The target is a phage integrase SAM-like domain-containing protein from Bacteroides.

Target sequence: MKQKLLLEMLSSTILELRANGQWGTAHVYRSARNSFSAFNDDKDIPFCKLNPNLLKRFEIYLRQRRCSWNTVSTYMKVLRAVYNRAVDNGYALYIPRLFRHVHTSVCADQRRSLDASDIGNFYR

Starting antibody Fv, with heavy (HC) and light (LC) chains each numbered sequentially: VH: QVQLQESGPGLVKPSETLSLTCTVSGFSRSIKEAHWVRQAPGKGLEWLGVIYGGGATLYNTPFTSRLTISVDTSKNQFSLKLSSVTAADTAVYYCAREEDYLLDHWGQGTLVTVSS VL: EIVLTQSPDFQSVTPKEKVTITCRASQSVGKNLHWYQQKPDQSPKLLIKHASELVSGIPSRFSGSGSGTDFTLTINSLEAEDAATYYCQQNYTTPLTFGQGTKLEIK

In silico complex, binder last:
Amino acid sequence: MKQKLLLEMLSSTILELRANGQWGTAHVYRSARNSFSAFNDDKDIPFCKLNPNLLKRFEIYLRQRRCSWNTVSTYMKVLRAVYNRAVDNGYALYIPRLFRHVHTSVCADQRRSLDASDIGNFYR
Amino acid sequence: QVQLQESGPGLVKPSETLSLTCTVSGFSRSIKEAHWVRQAPGKGLEWLGVIYGGGATLYNTPFTSRLTISVDTSKNQFSLKLSSVTAADTAVYYCAREEDYLLDHWGQGTLVTVSS
Amino acid sequence: EIVLTQSPDFQSVTPKEKVTITCRASQSVGKNLHWYQQKPDQSPKLLIKHASELVSGIPSRFSGSGSGTDFTLTINSLEAEDAATYYCQQNYTTPLTFGQGTKLEIK
Repeated sequence: MKQKLLLEMLSSTILELRANGQWGTAHVYRSARNSFSAFNDDKDIPFCKLNPNLLKRFEIYLRQRRCSWNTVSTYMKVLRAVYNRAVDNGYALYIPRLFRHVHTSVCADQRRSLDASDIGNFYR
Repeated sequence: QVQLQESGPGLVKPSETLSLTCTVSGFSRSIKEAHWVRQAPGKGLEWLGVIYGGGATLYNTPFTSRLTISVDTSKNQFSLKLSSVTAADTAVYYCAREEDYLLDHWGQGTLVTVSS
Repeated sequence: EIVLTQSPDFQSVTPKEKVTITCRASQSVGKNLHWYQQKPDQSPKLLIKHASELVSGIPSRFSGSGSGTDFTLTINSLEAEDAATYYCQQNYTTPLTFGQGTKLEIK
């Protein structure tokens, strides 16, 4: 009974995106992967151990590192995409409302002044 | 070896504020979080809340108006204040730390009695 | 809030017998269900994590199973030192919640 791991699947998705020439998207996925890895002490996690509490803790971690809400939302969307792919491929069970309590929407004020980190979120 | 020690007054009068400190020693890594859990005599365990090293807190719903959890990472200390106590707040109070997201390190607990 | 309901509340058991304790969650917690042992006048001690993973240093007579809403803690050959109260606990979402406890006594 082999459990698929979150960072492992992020890494393979990054390779696929690069192979398809989607360099900007691959860069965003790598940024999300690196942030989650740092949050989890460079340890991977099986999809069956994902839960709303863990995602809320990751959100808190990102905000404590001064990530903008747009960056938080971008990283949560990456995690959701990988999670949904894992569910579609049978690697993970569907978890209703897994991302309900974290920010996954682009902020209404995303058009205000951008810095270098915010520009990366839109063009990758 | 990680050790947790709760300290504070064992007797608190009704309507006053219960105040406890948890001191962490033997730490091999920086403080990431601390939880407070209590247990009324002869009853089960009740989670009160958590504080993370950056100061963010999450409190159990019944306690949101009365509970304050704080941290001093330079001293490896966590504090709990529970205001407006009643006899229902009589309990053994535990601080606990996580290993791999699980409450794996617990203090010995300290009994706080709320009585006139 | 996720309510965890244990069964039985109390059990008196002969040494060497197999003991089964159940925990039912009011909604799915996946594998995010953990088991603790608490002996009299002691703090809780983690036994089983993520439904079935035995914590290092815990005797192999302890095992856990389940996923979703229904979970079981098993003690295959009860020892006198296993007399304690056992709690299930979920960390799927906040607030963290515990079952009401199952007290085991040795006959």

All structures and effects on binding described here come from computational predictions of the complex, not from measurements.

HC E33P is predicted to be strongly deleterious. The CDR-H1 glutamate only grazes target R57, yet the proline variant cannot be placed reliably on the target. Proline may distort the loop while removing a negative charge near the arginine.

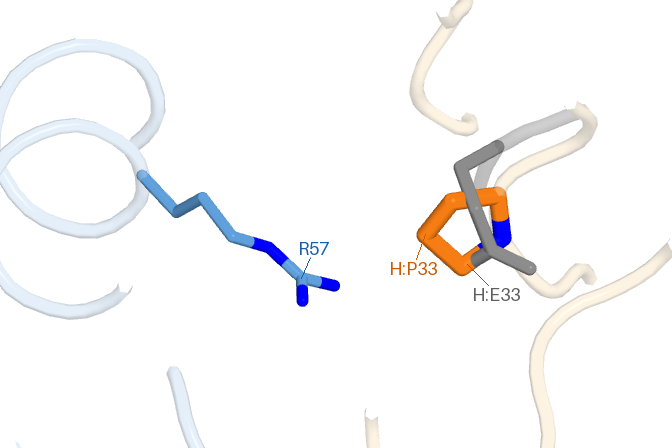
HC E33P beside target R57, with the old side chain in gray, the new one in orange and the target in blue. Each close-up shows one of several predicted models, with close polar atoms joined by dashes; the description keeps to bonds found in a majority of the models.

With LC Y92A, predicted binding is much weaker. This CDR-L3 tyrosine packs against target N51, P52 and I95 and forms a backbone hydrogen bond with target N53. Alanine gives no dependable pose, suggesting that the ring is an important anchor.

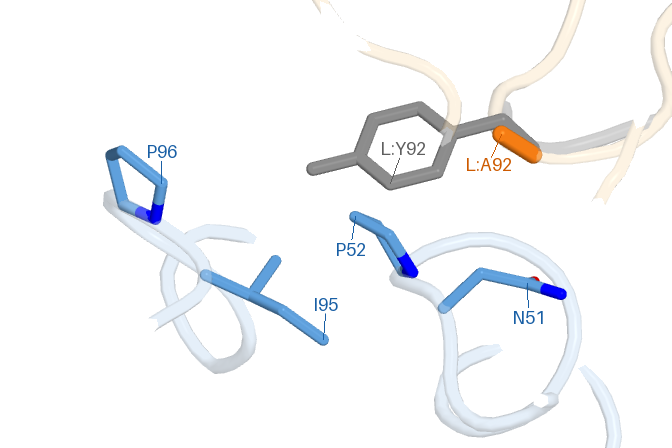
LC Y92A, overlaid on the earlier pose, with target N51, P52, I95 and P96.

LC N32T + LC H50D + LC T94E is heavily disfavored by the calculation. In the parent sequence, LC N32 and LC H50 hydrogen-bond to target N51 and K49, respectively, while LC T94 brushes target N53. The candidate has no clear binding mode, and the contributions of its substitutions cannot be separated.

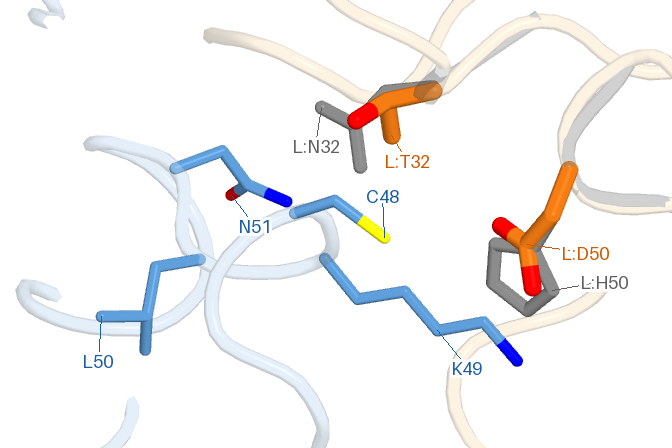
LC N32T + LC H50D, overlaid on the earlier pose, with target C48 to N51.

HC Y52L + LC K31S + LC T93D is predicted to bind more tightly and replaces the starting design as the parent sequence. The CDR-H2 leucine preserves the tyrosine's packing against target R57 and I60, so a ring appears unnecessary there. LC S31 comes within reach of target C48, and LC D93 stays near target P52 and N53 while approaching H101. HC Y101 loses packing against target F39 and N40. These shifts do not clearly explain the gain.

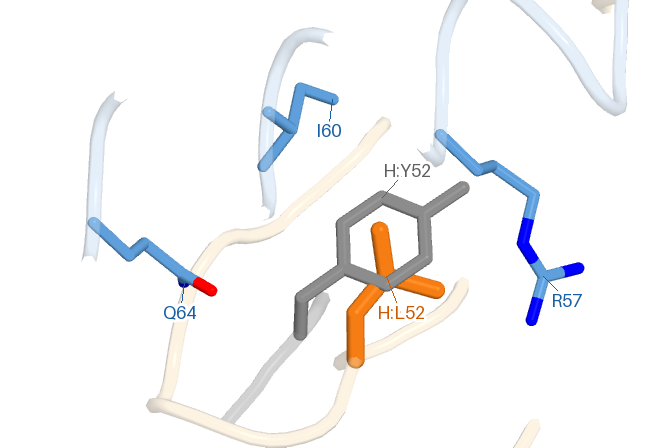
HC Y52L with target R57, I60 and Q64.

HC L52V is expected to hurt. Valine still packs against target R57 but loses I60, probably because it is too short to span both helical residues. Elsewhere, HC A56 and HC L58 gain packing against target Q64 and K56, respectively, and LC N32 loses packing against target N51.

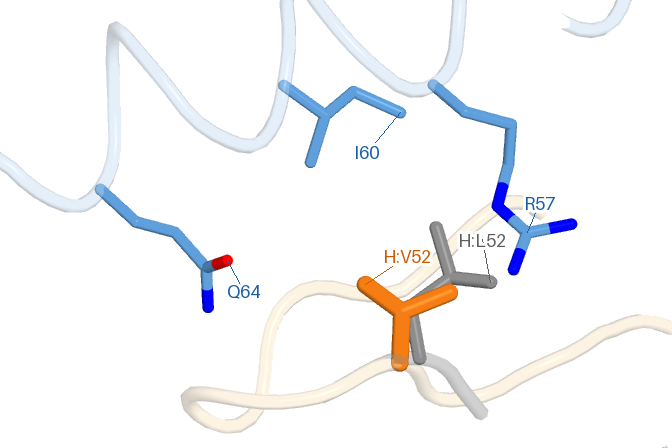
HC L52V with target R57, I60 and Q64.

The calculation strongly disfavors HC G55V + HC E98I, for which no reliable complex emerges. HC G55 lies at the edge of target Q64, whereas HC E98 in CDR-H3 forms a salt bridge with target R57. Losing that charge pair is a likely cause, although valine may also strain CDR-H2.

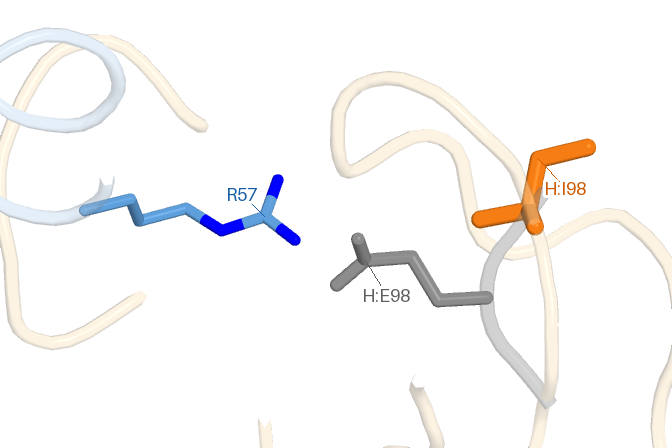
HC E98I with target R57.

LC N32T + LC Y92L is predicted to bind far more weakly. Threonine loses the asparagine's hydrogen bond and packing with target N51. Leucine keeps the tyrosine's contacts with target N51, P52 and N53 but no longer packs against I95. Either loss could matter, and a new salt bridge from LC D93 to target K56 does not compensate.

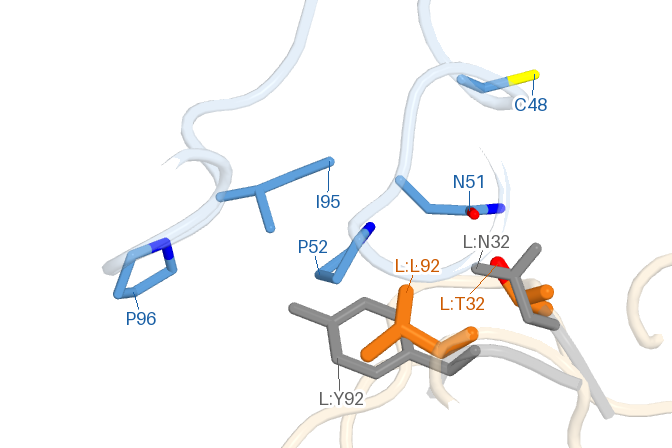
LC N32T + LC Y92L with target C48, N51, P52, I95 and P96.

HC L52K + HC G54D + HC L58Y is expected to hurt severely. Both parent leucines rest against target I60, and HC G54 lightly touches target Q64. The candidate's pose is uncertain, but lysine would plausibly bring a repulsive charge toward target R57.

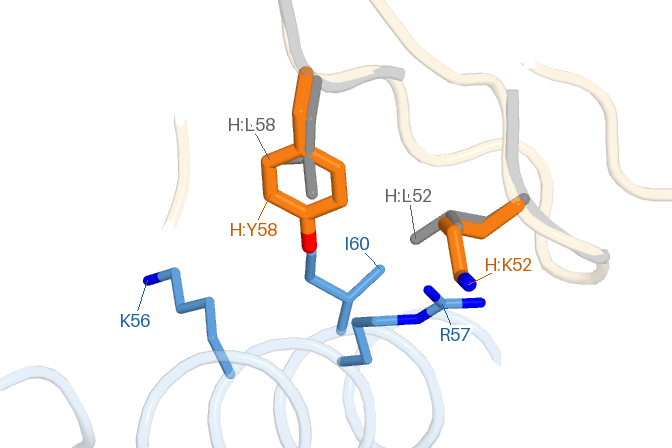
HC L52K + HC L58Y, overlaid on the earlier pose, with target K56, R57 and I60.

For HC G55L + HC A56H, predicted binding is weaker. Leucine, like glycine, only skims target Q64, while histidine packs more fully against target I60 than alanine does. Contacts appear elsewhere, including a hydrogen bond from LC D93 to target H101, but the loss of the salt bridge between HC K32 and target D41 may outweigh them.

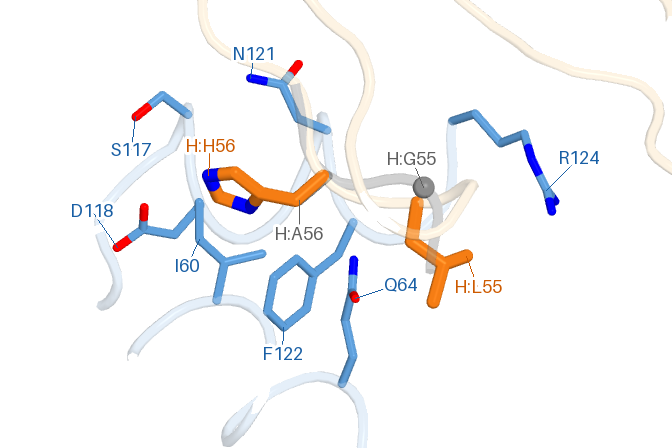
HC G55L + HC A56H near target residues including I60 and Q64, with the old binder overlaid on the new pose.

HC G54S + LC H50E + LC D93L is predicted to be highly deleterious. HC S54 remains peripheral to target Q64, and LC L93 packs against target H101, which the aspartate only approaches. Despite its complementary charge, LC E50 makes little contact with target K49. Loss of the histidine's packing there, and of LC N32 packing against target N51, may account for the result.

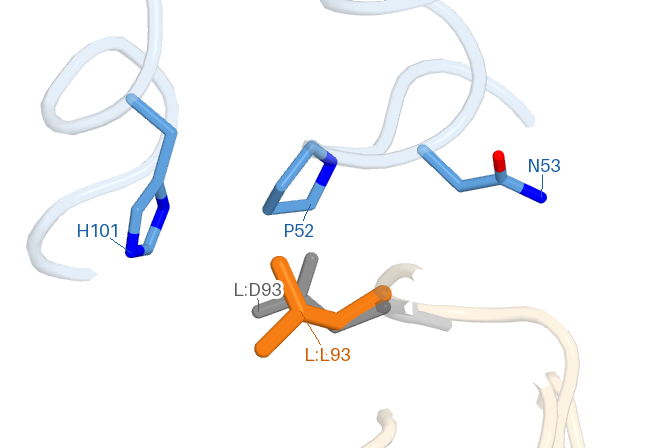
LC D93L with target P52, N53 and H101.

Predicted binding is far weaker for HC L52Y + HC L58A + LC N91D, which lacks a well-defined pose. Tyrosine is tolerated at HC 52 in the starting design, so the other substitutions are likelier causes. Alanine truncates a side chain that packs against target I60, and aspartate adds charge where LC N91 makes a backbone hydrogen bond to target N53.

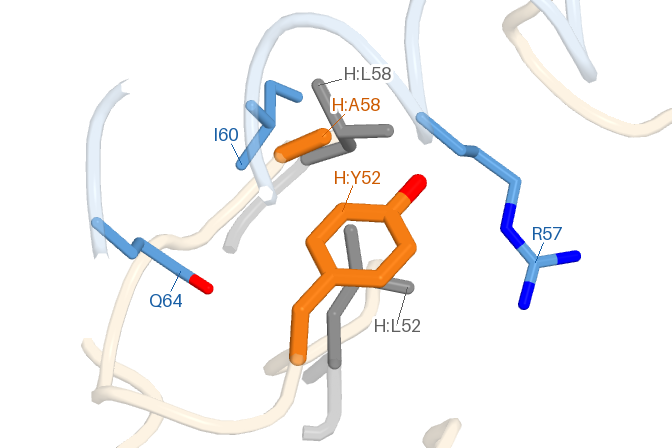
HC L52Y + HC L58A with target R57, I60 and Q64.

HC G54A + LC Y92D is disfavored by the calculation. Alanine gains packing against target Q64, and LC D93 engages target R100 and H101. However, LC D92 loses the tyrosine's packing against target P52 and I95, though it retains N51 and N53, and LC N32 releases target N51. A small charged residue seems poorly suited to this nonpolar patch.

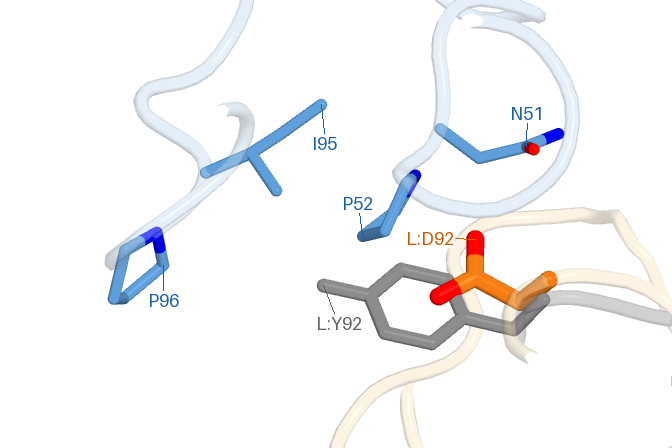
LC Y92D with target N51, P52, I95 and P96.

HC I31G + HC G53S is predicted to be beneficial, and both substitutions enter the parent sequence. Neither residue at HC 31 contacts the target consistently, and at HC 53 a backbone hydrogen bond to target Q64 gives way to a glancing contact. The contacts do not explain this improvement.

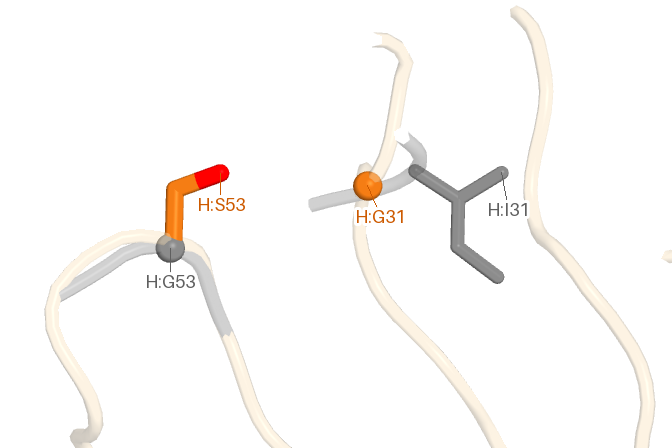
HC I31G + HC G53S, with the old binder overlaid on the new pose.

LC N32S is expected to help and is retained. Serine preserves the hydrogen bond to target N51, and neighboring LC S31 gains one to the backbone of target C48. The smaller side chain may let CDR-L1 settle closer, which branched threonine may not allow.

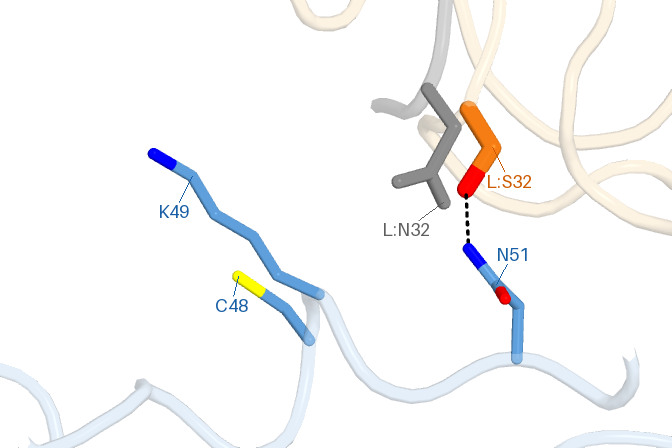
LC N32S with target C48, K49 and N51.

The best design combines HC I31G + HC Y52L + HC G53S + LC K31S + LC N32S + LC T93D. It has a confidently modelled interface and is predicted to bind much more tightly than the starting Fv.

Final sequence: VH: QVQLQESGPGLVKPSETLSLTCTVSGFSRSGKEAHWVRQAPGKGLEWLGVILSGGATLYNTPFTSRLTISVDTSKNQFSLKLSSVTAADTAVYYCAREEDYLLDHWGQGTLVTVSS VL: EIVLTQSPDFQSVTPKEKVTITCRASQSVGSSLHWYQQKPDQSPKLLIKHASELVSGIPSRFSGSGSGTDFTLTINSLEAEDAATYYCQQNYDTPLTFGQGTKLEIK

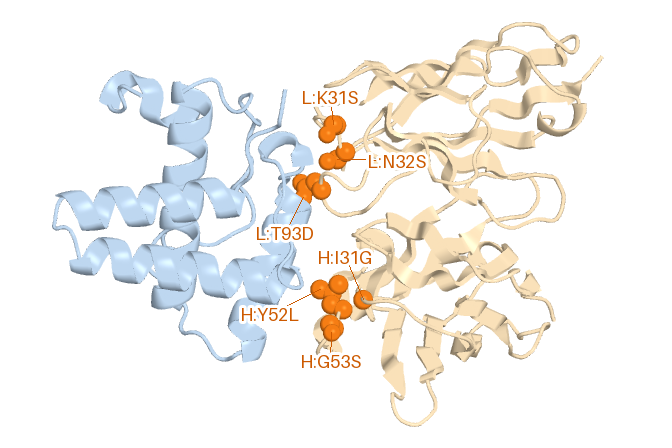
The final complex, with the target pale blue, the binder pale orange and side chains that differ from the start as orange spheres.

The predictions favor a binder that meets target R57 with acidic residues, HC E33 and HC E98, both salt-bridged in the final model, and covers target I60 with leucines at HC 52 and HC 58. HC Y101 adds packing against target L54 and R57 and a hydrogen bond to N40, while HC S53 regains the backbone bond to target Q64.

Tyrosine is preferred at LC 92, over target P52 and I95, and small polar residues at LC 31 and LC 32 suit target C48 and N51. LC H50 and LC E53 hold target K49, LC N91 bonds to target N53, and LC D93 pairs with target R100 and H101.

The predictions argue against proline at HC 33, valine at HC 52 and removing the LC Y92 ring. Evidence from combined substitutions also discourages a nonpolar HC 98, a basic HC 52, threonine at LC 32, an acidic LC 50 or LC 91, and replacing HC L58.